Q: How does a binder grip a surface where greasy side chains sit among charges of both signs? That is the problem posed by a ribosome-associated protein from Negativicoccus succinicivorans.

The target, possibly a single domain: MREITIHTPFIALNELLKLAGVVGSGAEAKLLIRSGEVWVNGESCTVVRKKITVNDRVDVPDQGSFTVVSEA

The starting minibinder: SNKPGEIRVALVYEKNGYEFTVVALINLKTKIVTADLDVYDKNDKEIESKRVTVKVKEVKENMTEKEAVKILKEIAKKYGGKGFELPEQ

A: It has to cover the nonpolar groups while giving nearby charges a partner or access to water. All structures and outcomes here are computed, and none is measured. Each round changes the binder and compares it with the reference, the best design so far.

Q: What happens with glutamate in place of Asn2, asparagine in place of Asp36 and lysine in place of Val69?

A: The design ranks far worse, with no reliable pose. In the reference, Asp36 on strand 3 pairs with target Lys18, helical Val69 rests on target His7, and Asn2 only grazes the target. Neutralizing the acid or adding charge beside the histidine could be costly.

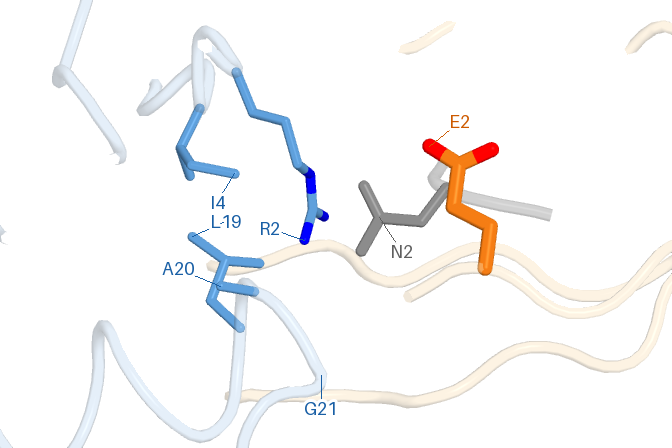
Glutamate in place of Asn2, overlaid on the reference pose near target Arg2 and Ile4, with the old side chain gray, the new orange and target residues blue. In every panel, a dashed line is a polar contact in that particular model; the discussion ignores those that don't recur across predictions.

Q: And aspartate in place of Asn2, isoleucine in place of Ala10 and asparagine in place of Tyr40?

A: These are predicted to be very damaging, and the binder cannot be placed with confidence. Ala10 on strand 1 sits against target Leu19, where isoleucine may be too bulky. Tyr40 on strand 3 hydrogen-bonds to target Asn14 and lies against target Arg49, a span asparagine probably cannot cover.

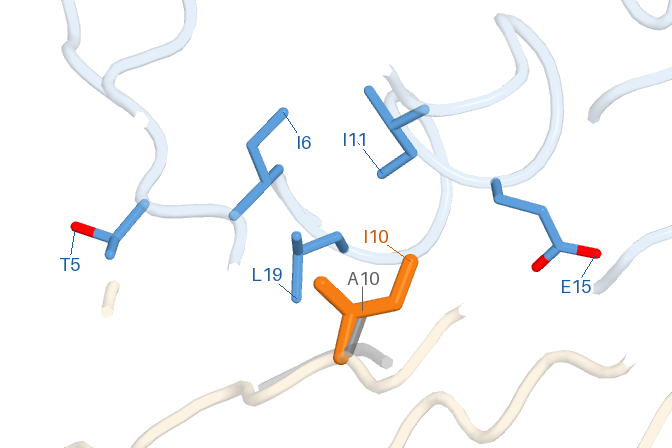
Isoleucine in place of Ala10, with target Ile11, Glu15 and Leu19.

Q: What about glutamate in place of Asp44 and lysine in place of Arg51?

A: The pair ranks worse. Loop position 44 keeps its salt bridge to target Arg49. On strand 4, however, Arg51 donates a hydrogen bond to the backbone of target Gly24, which lysine hardly reaches. That suggests positive charge alone cannot stand in for arginine's longer side chain.

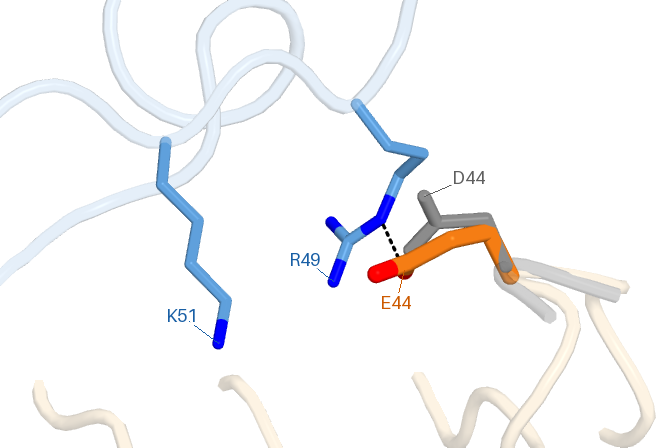
Glutamate in place of Asp44, with target Arg49 and Lys51.

Q: How do methionine in place of Val12 and tyrosine in place of Arg51 fare?

A: They rank far worse, leaving the pose uncertain. Val12 on strand 1 fits against target Thr8, Phe10 and Ile11. Methionine may crowd that patch, while tyrosine may miss the backbone bond that arginine makes.

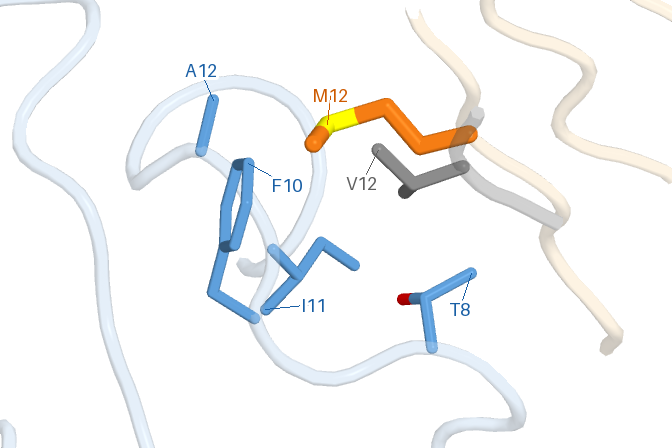
Methionine in place of Val12, with target Thr8, Phe10 and Ile11.

Q: Suppose there is glycine in place of Asn2, tryptophan in place of Tyr40 and glutamate in place of Arg51?

A: That is predicted to destabilize the complex greatly. Without a dependable pose the reasons are inferred: tryptophan lacks the hydroxyl of Tyr40, and glutamate cannot donate a hydrogen bond to target Gly24.

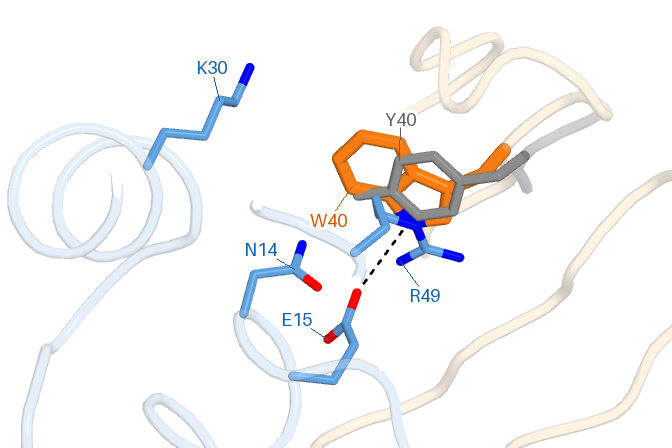
Tryptophan in place of Tyr40, with target Asn14, Glu15 and Arg49.

Q: What of glutamine in place of Glu19 and glycine in place of Arg51?

A: This ranks far worse. Glu19 on strand 2 touches target Phe10 and forms a salt bridge with target Arg49, whereas glutamine offers only a hydrogen bond to that arginine. Glycine loses target Gly24. Binder Thr21 gains a hydrogen bond to target Glu15, but binder Val12 and Glu14 each give up a contact.

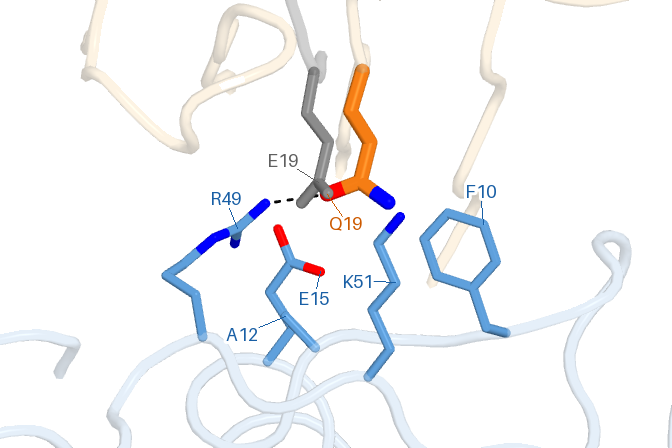
Glutamine in place of Glu19, with target Phe10, Arg49 and Lys51.

Q: And lysine in place of Arg8 with aspartate in place of Tyr40?

A: The combination is predicted to be highly damaging, and no trustworthy pose emerges. Arg8 on strand 1 hydrogen-bonds to the backbone of target Lys18 and lies along target Leu19 and Gly21. Lysine may not reproduce that geometry, and aspartate removes the ring that covers target Arg49.

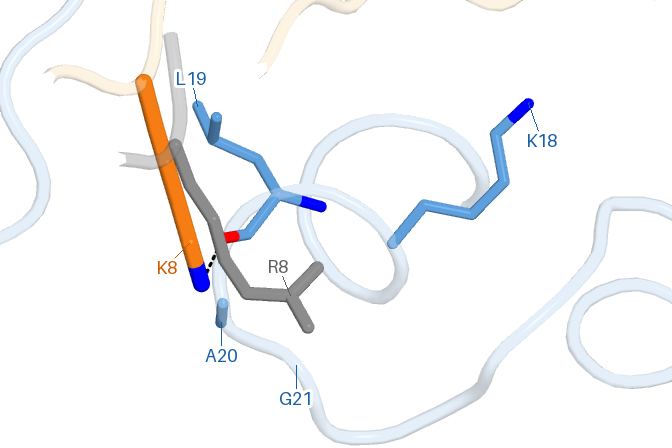
Lysine in place of Arg8, with target Lys18, Leu19 and Gly21.

Q: What follows from serine in place of Glu14 and glycine in place of Asp38?

A: The variant ranks far worse. These strand positions lose their salt bridges, to target Lys51 and Lys18 respectively, and binder Tyr40 loses its bond to target Asn14. Removing Asp38 also ends a close approach to the like-charged target Glu15, but that relief and new hydrogen bonds elsewhere apparently fail to compensate.

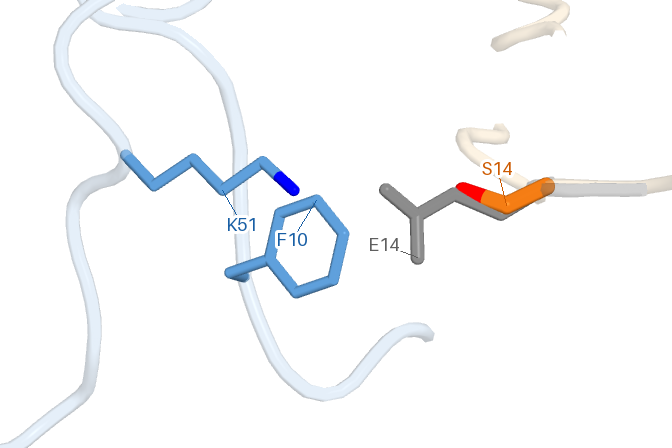
Serine in place of Glu14, with target Phe10 and Lys51.

Q: How about phenylalanine in place of Arg51, glutamine in place of Glu65 and leucine in place of Val69?

A: Together they are predicted to destabilize the complex severely. Phenylalanine makes no lasting contact. On the helix, glutamine keeps the hydrogen bond to target His7 but loses glutamate's packing against target Thr5 and His7, while leucine still meets that histidine. Binder Val12 also loses its whole patch.

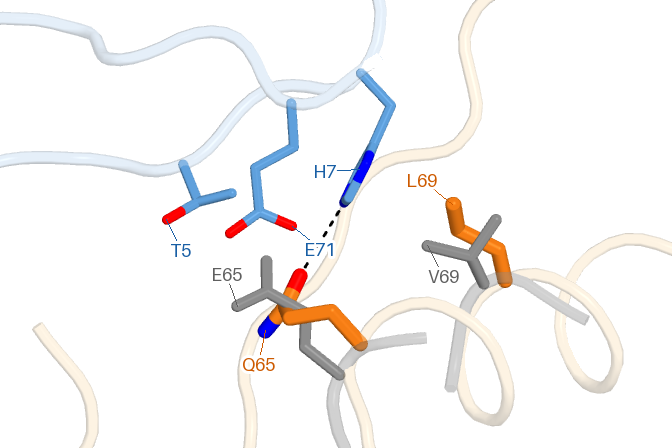
Glutamine in place of Glu65 and leucine in place of Val69, with target Thr5 and His7.

Q: And aspartate in place of Asn27 with leucine in place of Val69?

A: This ranks better and becomes the reference. Position 27 on strand 2 has no stable target contact before or after. Leucine rests on target His7 as valine does, perhaps covering the ring more fully, though the contacts do not explain the gain. The same leucine appears in the previous round, so its companions evidently matter.

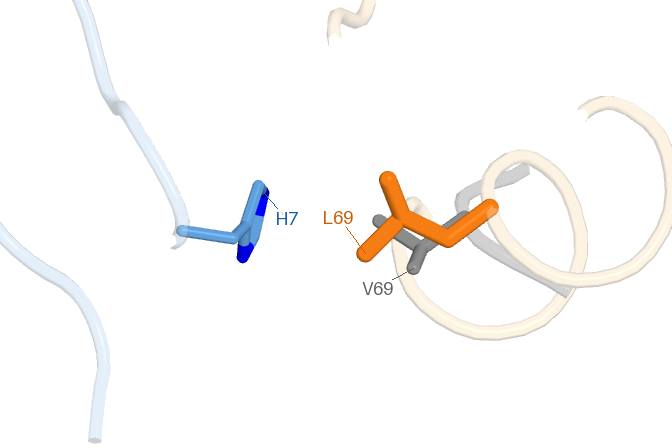
Leucine in place of Val69, with target His7.

Q: From there, what about methionine in place of Phe20, lysine in place of Glu61 and leucine in place of Pro87?

A: These are predicted to be highly advantageous, and all three join the reference. Pro87, in a loop, has no lasting hold on the target, but leucine settles against target Thr8, Pro9 and Phe10. Nearby, binder Gln89 gains a hydrogen bond to the backbone of target Ile6, although binder Glu14 lets go of target Phe10 and Lys51. Burying more nonpolar surface is a plausible cause, but positions 20 and 61, which stay off the target, could contribute indirectly.

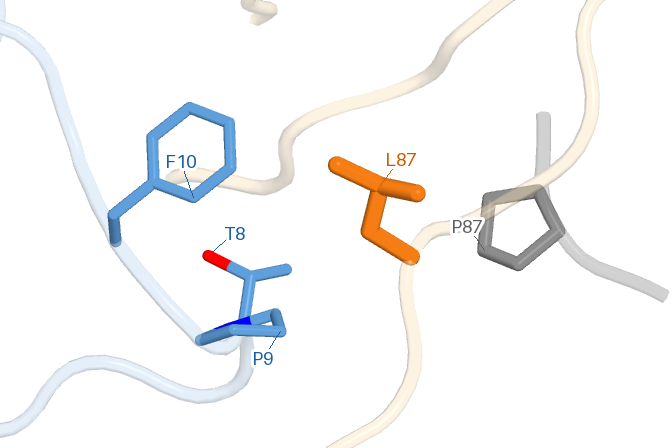
Leucine in place of Pro87, with the old binder overlaid on the new pose beside target Thr8, Pro9 and Phe10.

Q: What do tyrosine in place of Glu19 and aspartate in place of Tyr40 do?

A: They rank far worse. In this reference Glu19 pairs with both Arg49 and Lys51 of the target, and tyrosine offers only packing. Aspartate gains a salt bridge to target Arg49, but loses target Asn14 and sits near the negative target Glu15. Binder Asp36 also parts from target Lys18, so relocating the acid seems a poor trade.

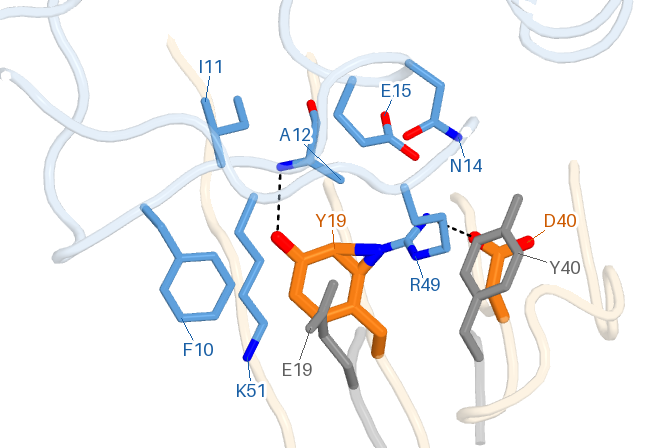
Tyrosine in place of Glu19 and aspartate in place of Tyr40, with target Phe10, Asn14, Glu15 and Arg49.

Q: And glutamate in place of Arg8 with serine in place of Asp44?

A: They are predicted to be very damaging, with no credible pose. Glutamate cannot donate arginine's hydrogen bond to the target backbone, and serine has no charge to offer target Arg49. Either loss could matter.

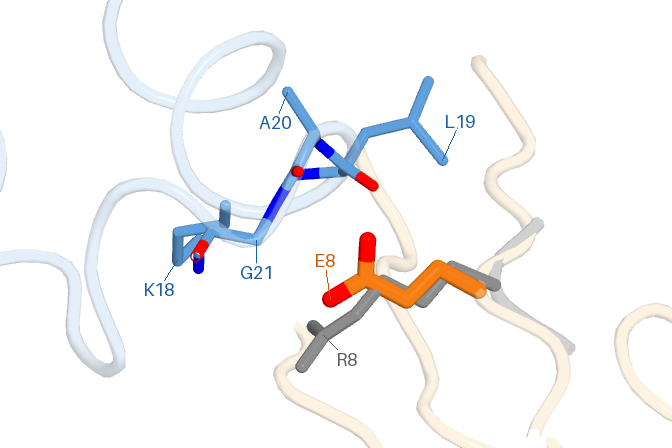
Glutamate in place of Arg8, overlaid on the reference pose near target Lys18, Leu19 and Gly21.

Q: What about leucine in place of Asp38, phenylalanine in place of Tyr40 and asparagine in place of Asp44?

A: The result ranks far worse. Leucine only brushes target Glu15 and Lys18, phenylalanine keeps target Arg49 but loses the bond to target Asn14, and asparagine turns a salt bridge into a hydrogen bond. Binder Leu87 also slips off target Pro9 and Phe10. Similar shapes apparently cannot replace these charges and the hydroxyl.

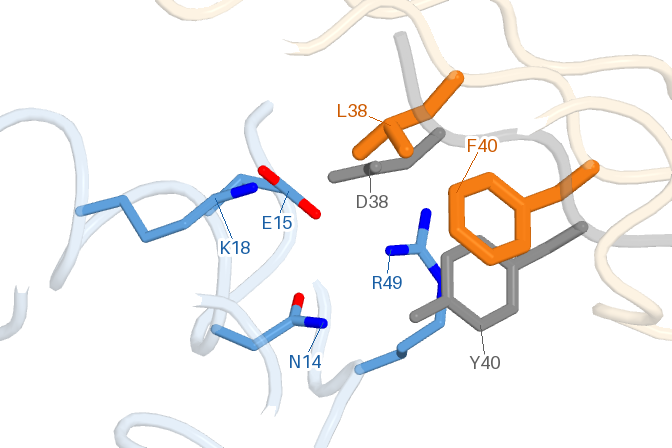
Leucine in place of Asp38 and phenylalanine in place of Tyr40, with target Asn14, Glu15, Lys18 and Arg49.

Q: Suppose there is alanine in place of Arg8, glutamate in place of Leu11 and methionine in place of Val23?

A: This is predicted to destabilize the complex greatly, and the pose shifts. In the reference, Val23 on strand 2 nestles among target Glu15, Lys18 and Leu19, while Leu11 is peripheral. None of the new residues holds a contact, perhaps because methionine overfills valine's space while alanine removes arginine's anchor.

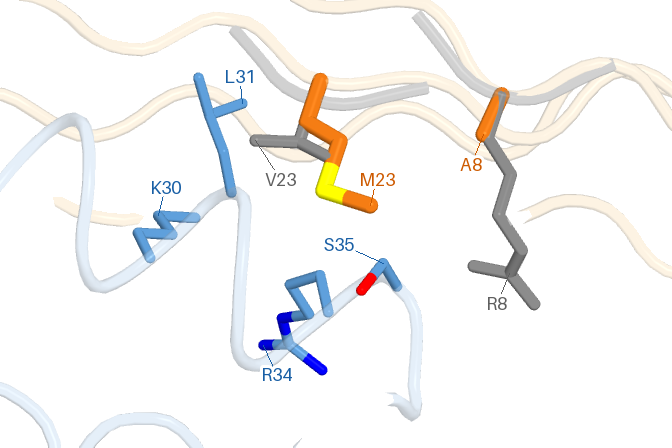
Methionine in place of Val23 and alanine in place of Arg8, with the old binder overlaid on the new pose near target Lys30, Leu31 and Arg34.

Q: How do methionine in place of Ser1, glutamine in place of Arg8 and leucine in place of Val23 compare?

A: They rank far worse, and the placement is unreliable. Ser1 bonds to target Glu3 backbone to backbone, which methionine could in principle preserve. Suspicion therefore falls more on glutamine's shorter reach and leucine's extra bulk.

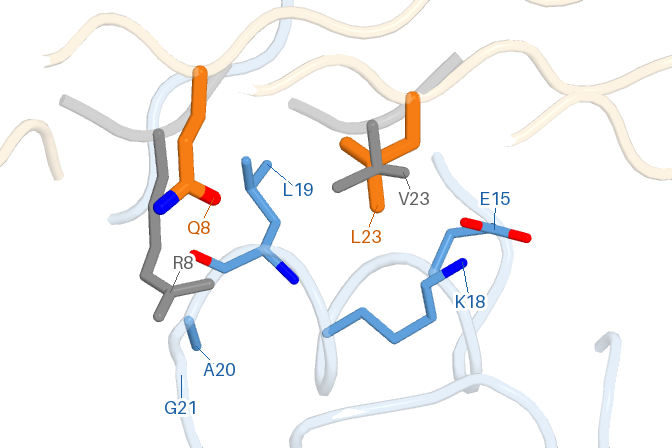
Leucine in place of Val23 and glutamine in place of Arg8, with target Glu15, Lys18 and Leu19.

Q: And serine in place of Leu11 with tryptophan in place of Asp44?

A: The pair is predicted to be highly damaging. Tryptophan lies against target Arg49 without the salt bridge, and serine loses a faint touch on target His7 and Thr8. Binder Arg8 and Leu87 also shed contacts, suggesting a wider disturbance.

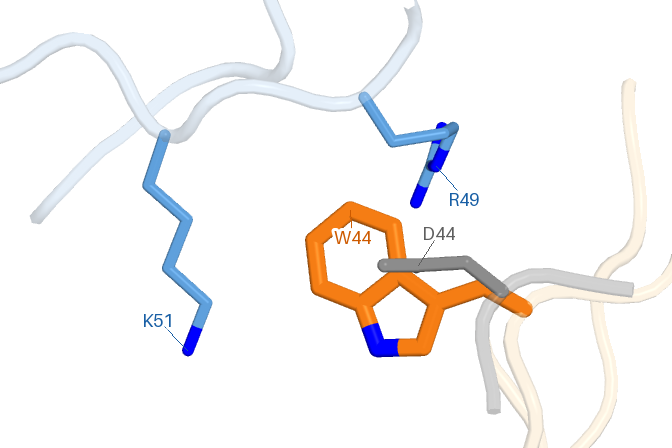
Tryptophan in place of Asp44, with target Arg49 and Lys51.

Q: What of glutamine in place of Arg8, glutamate in place of Tyr40 and serine in place of Gln89?

A: That ranks far worse, without a convincing pose. The terminal Gln89 hydrogen-bonds to the backbone of target Ile6 and Thr8, which serine may be too short to reach. Its share cannot be separated from the loss of binder Arg8 and Tyr40.

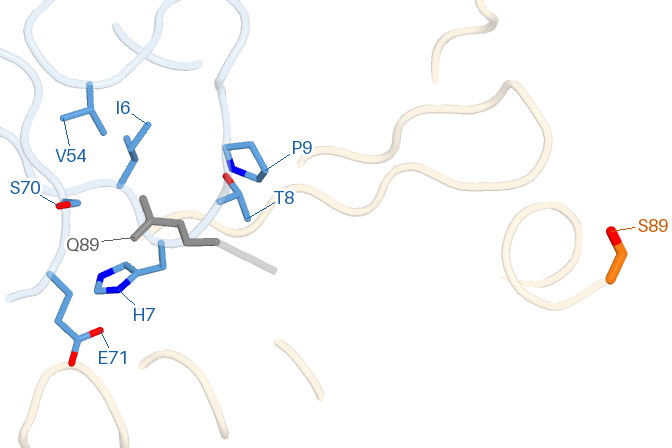
Serine in place of Gln89, overlaid on the reference pose near target Ile6, His7 and Thr8.

Q: Which design is best overall?

A: It carries methionine in place of Phe20, aspartate in place of Asn27, lysine in place of Glu61, and leucine in place of both Val69 and Pro87. It ranks far better than the start, and its interface is predicted with confidence.

Its sequence: SNKPGEIRVALVYEKNGYEMTVVALIDLKTKIVTADLDVYDKNDKEIESKRVTVKVKEVKKNMTEKEALKILKEIAKKYGGKGFELLEQ

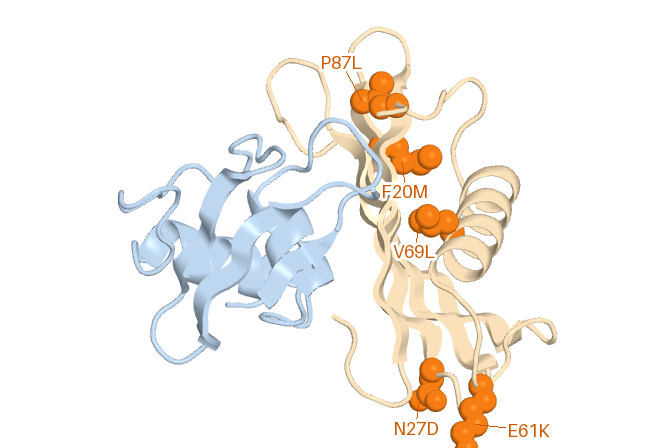
The whole final complex, with the target pale blue, the binder pale orange and side chains that differ from the start as orange spheres.

Q: What does this target want from a binder?

A: The predictions favor compact nonpolar residues at binder positions 10, 12 and 23, with leucine at 69 against target His7 and at 87 against target Pro9 and Phe10. They favor acids at 19 and 44 for target Arg49, and at 36 and 38 for target Lys18. Binder Tyr40 supplies both a ring and a hydroxyl, while binder Arg8, Arg51 and Gln89 reach the target backbone with long hydrogen-bond donors.

Because the changes come in groups, each preference is an inference. The pattern argues against enlarging the small strand residues, neutralizing the paired acids, replacing the tyrosine or shortening those donors.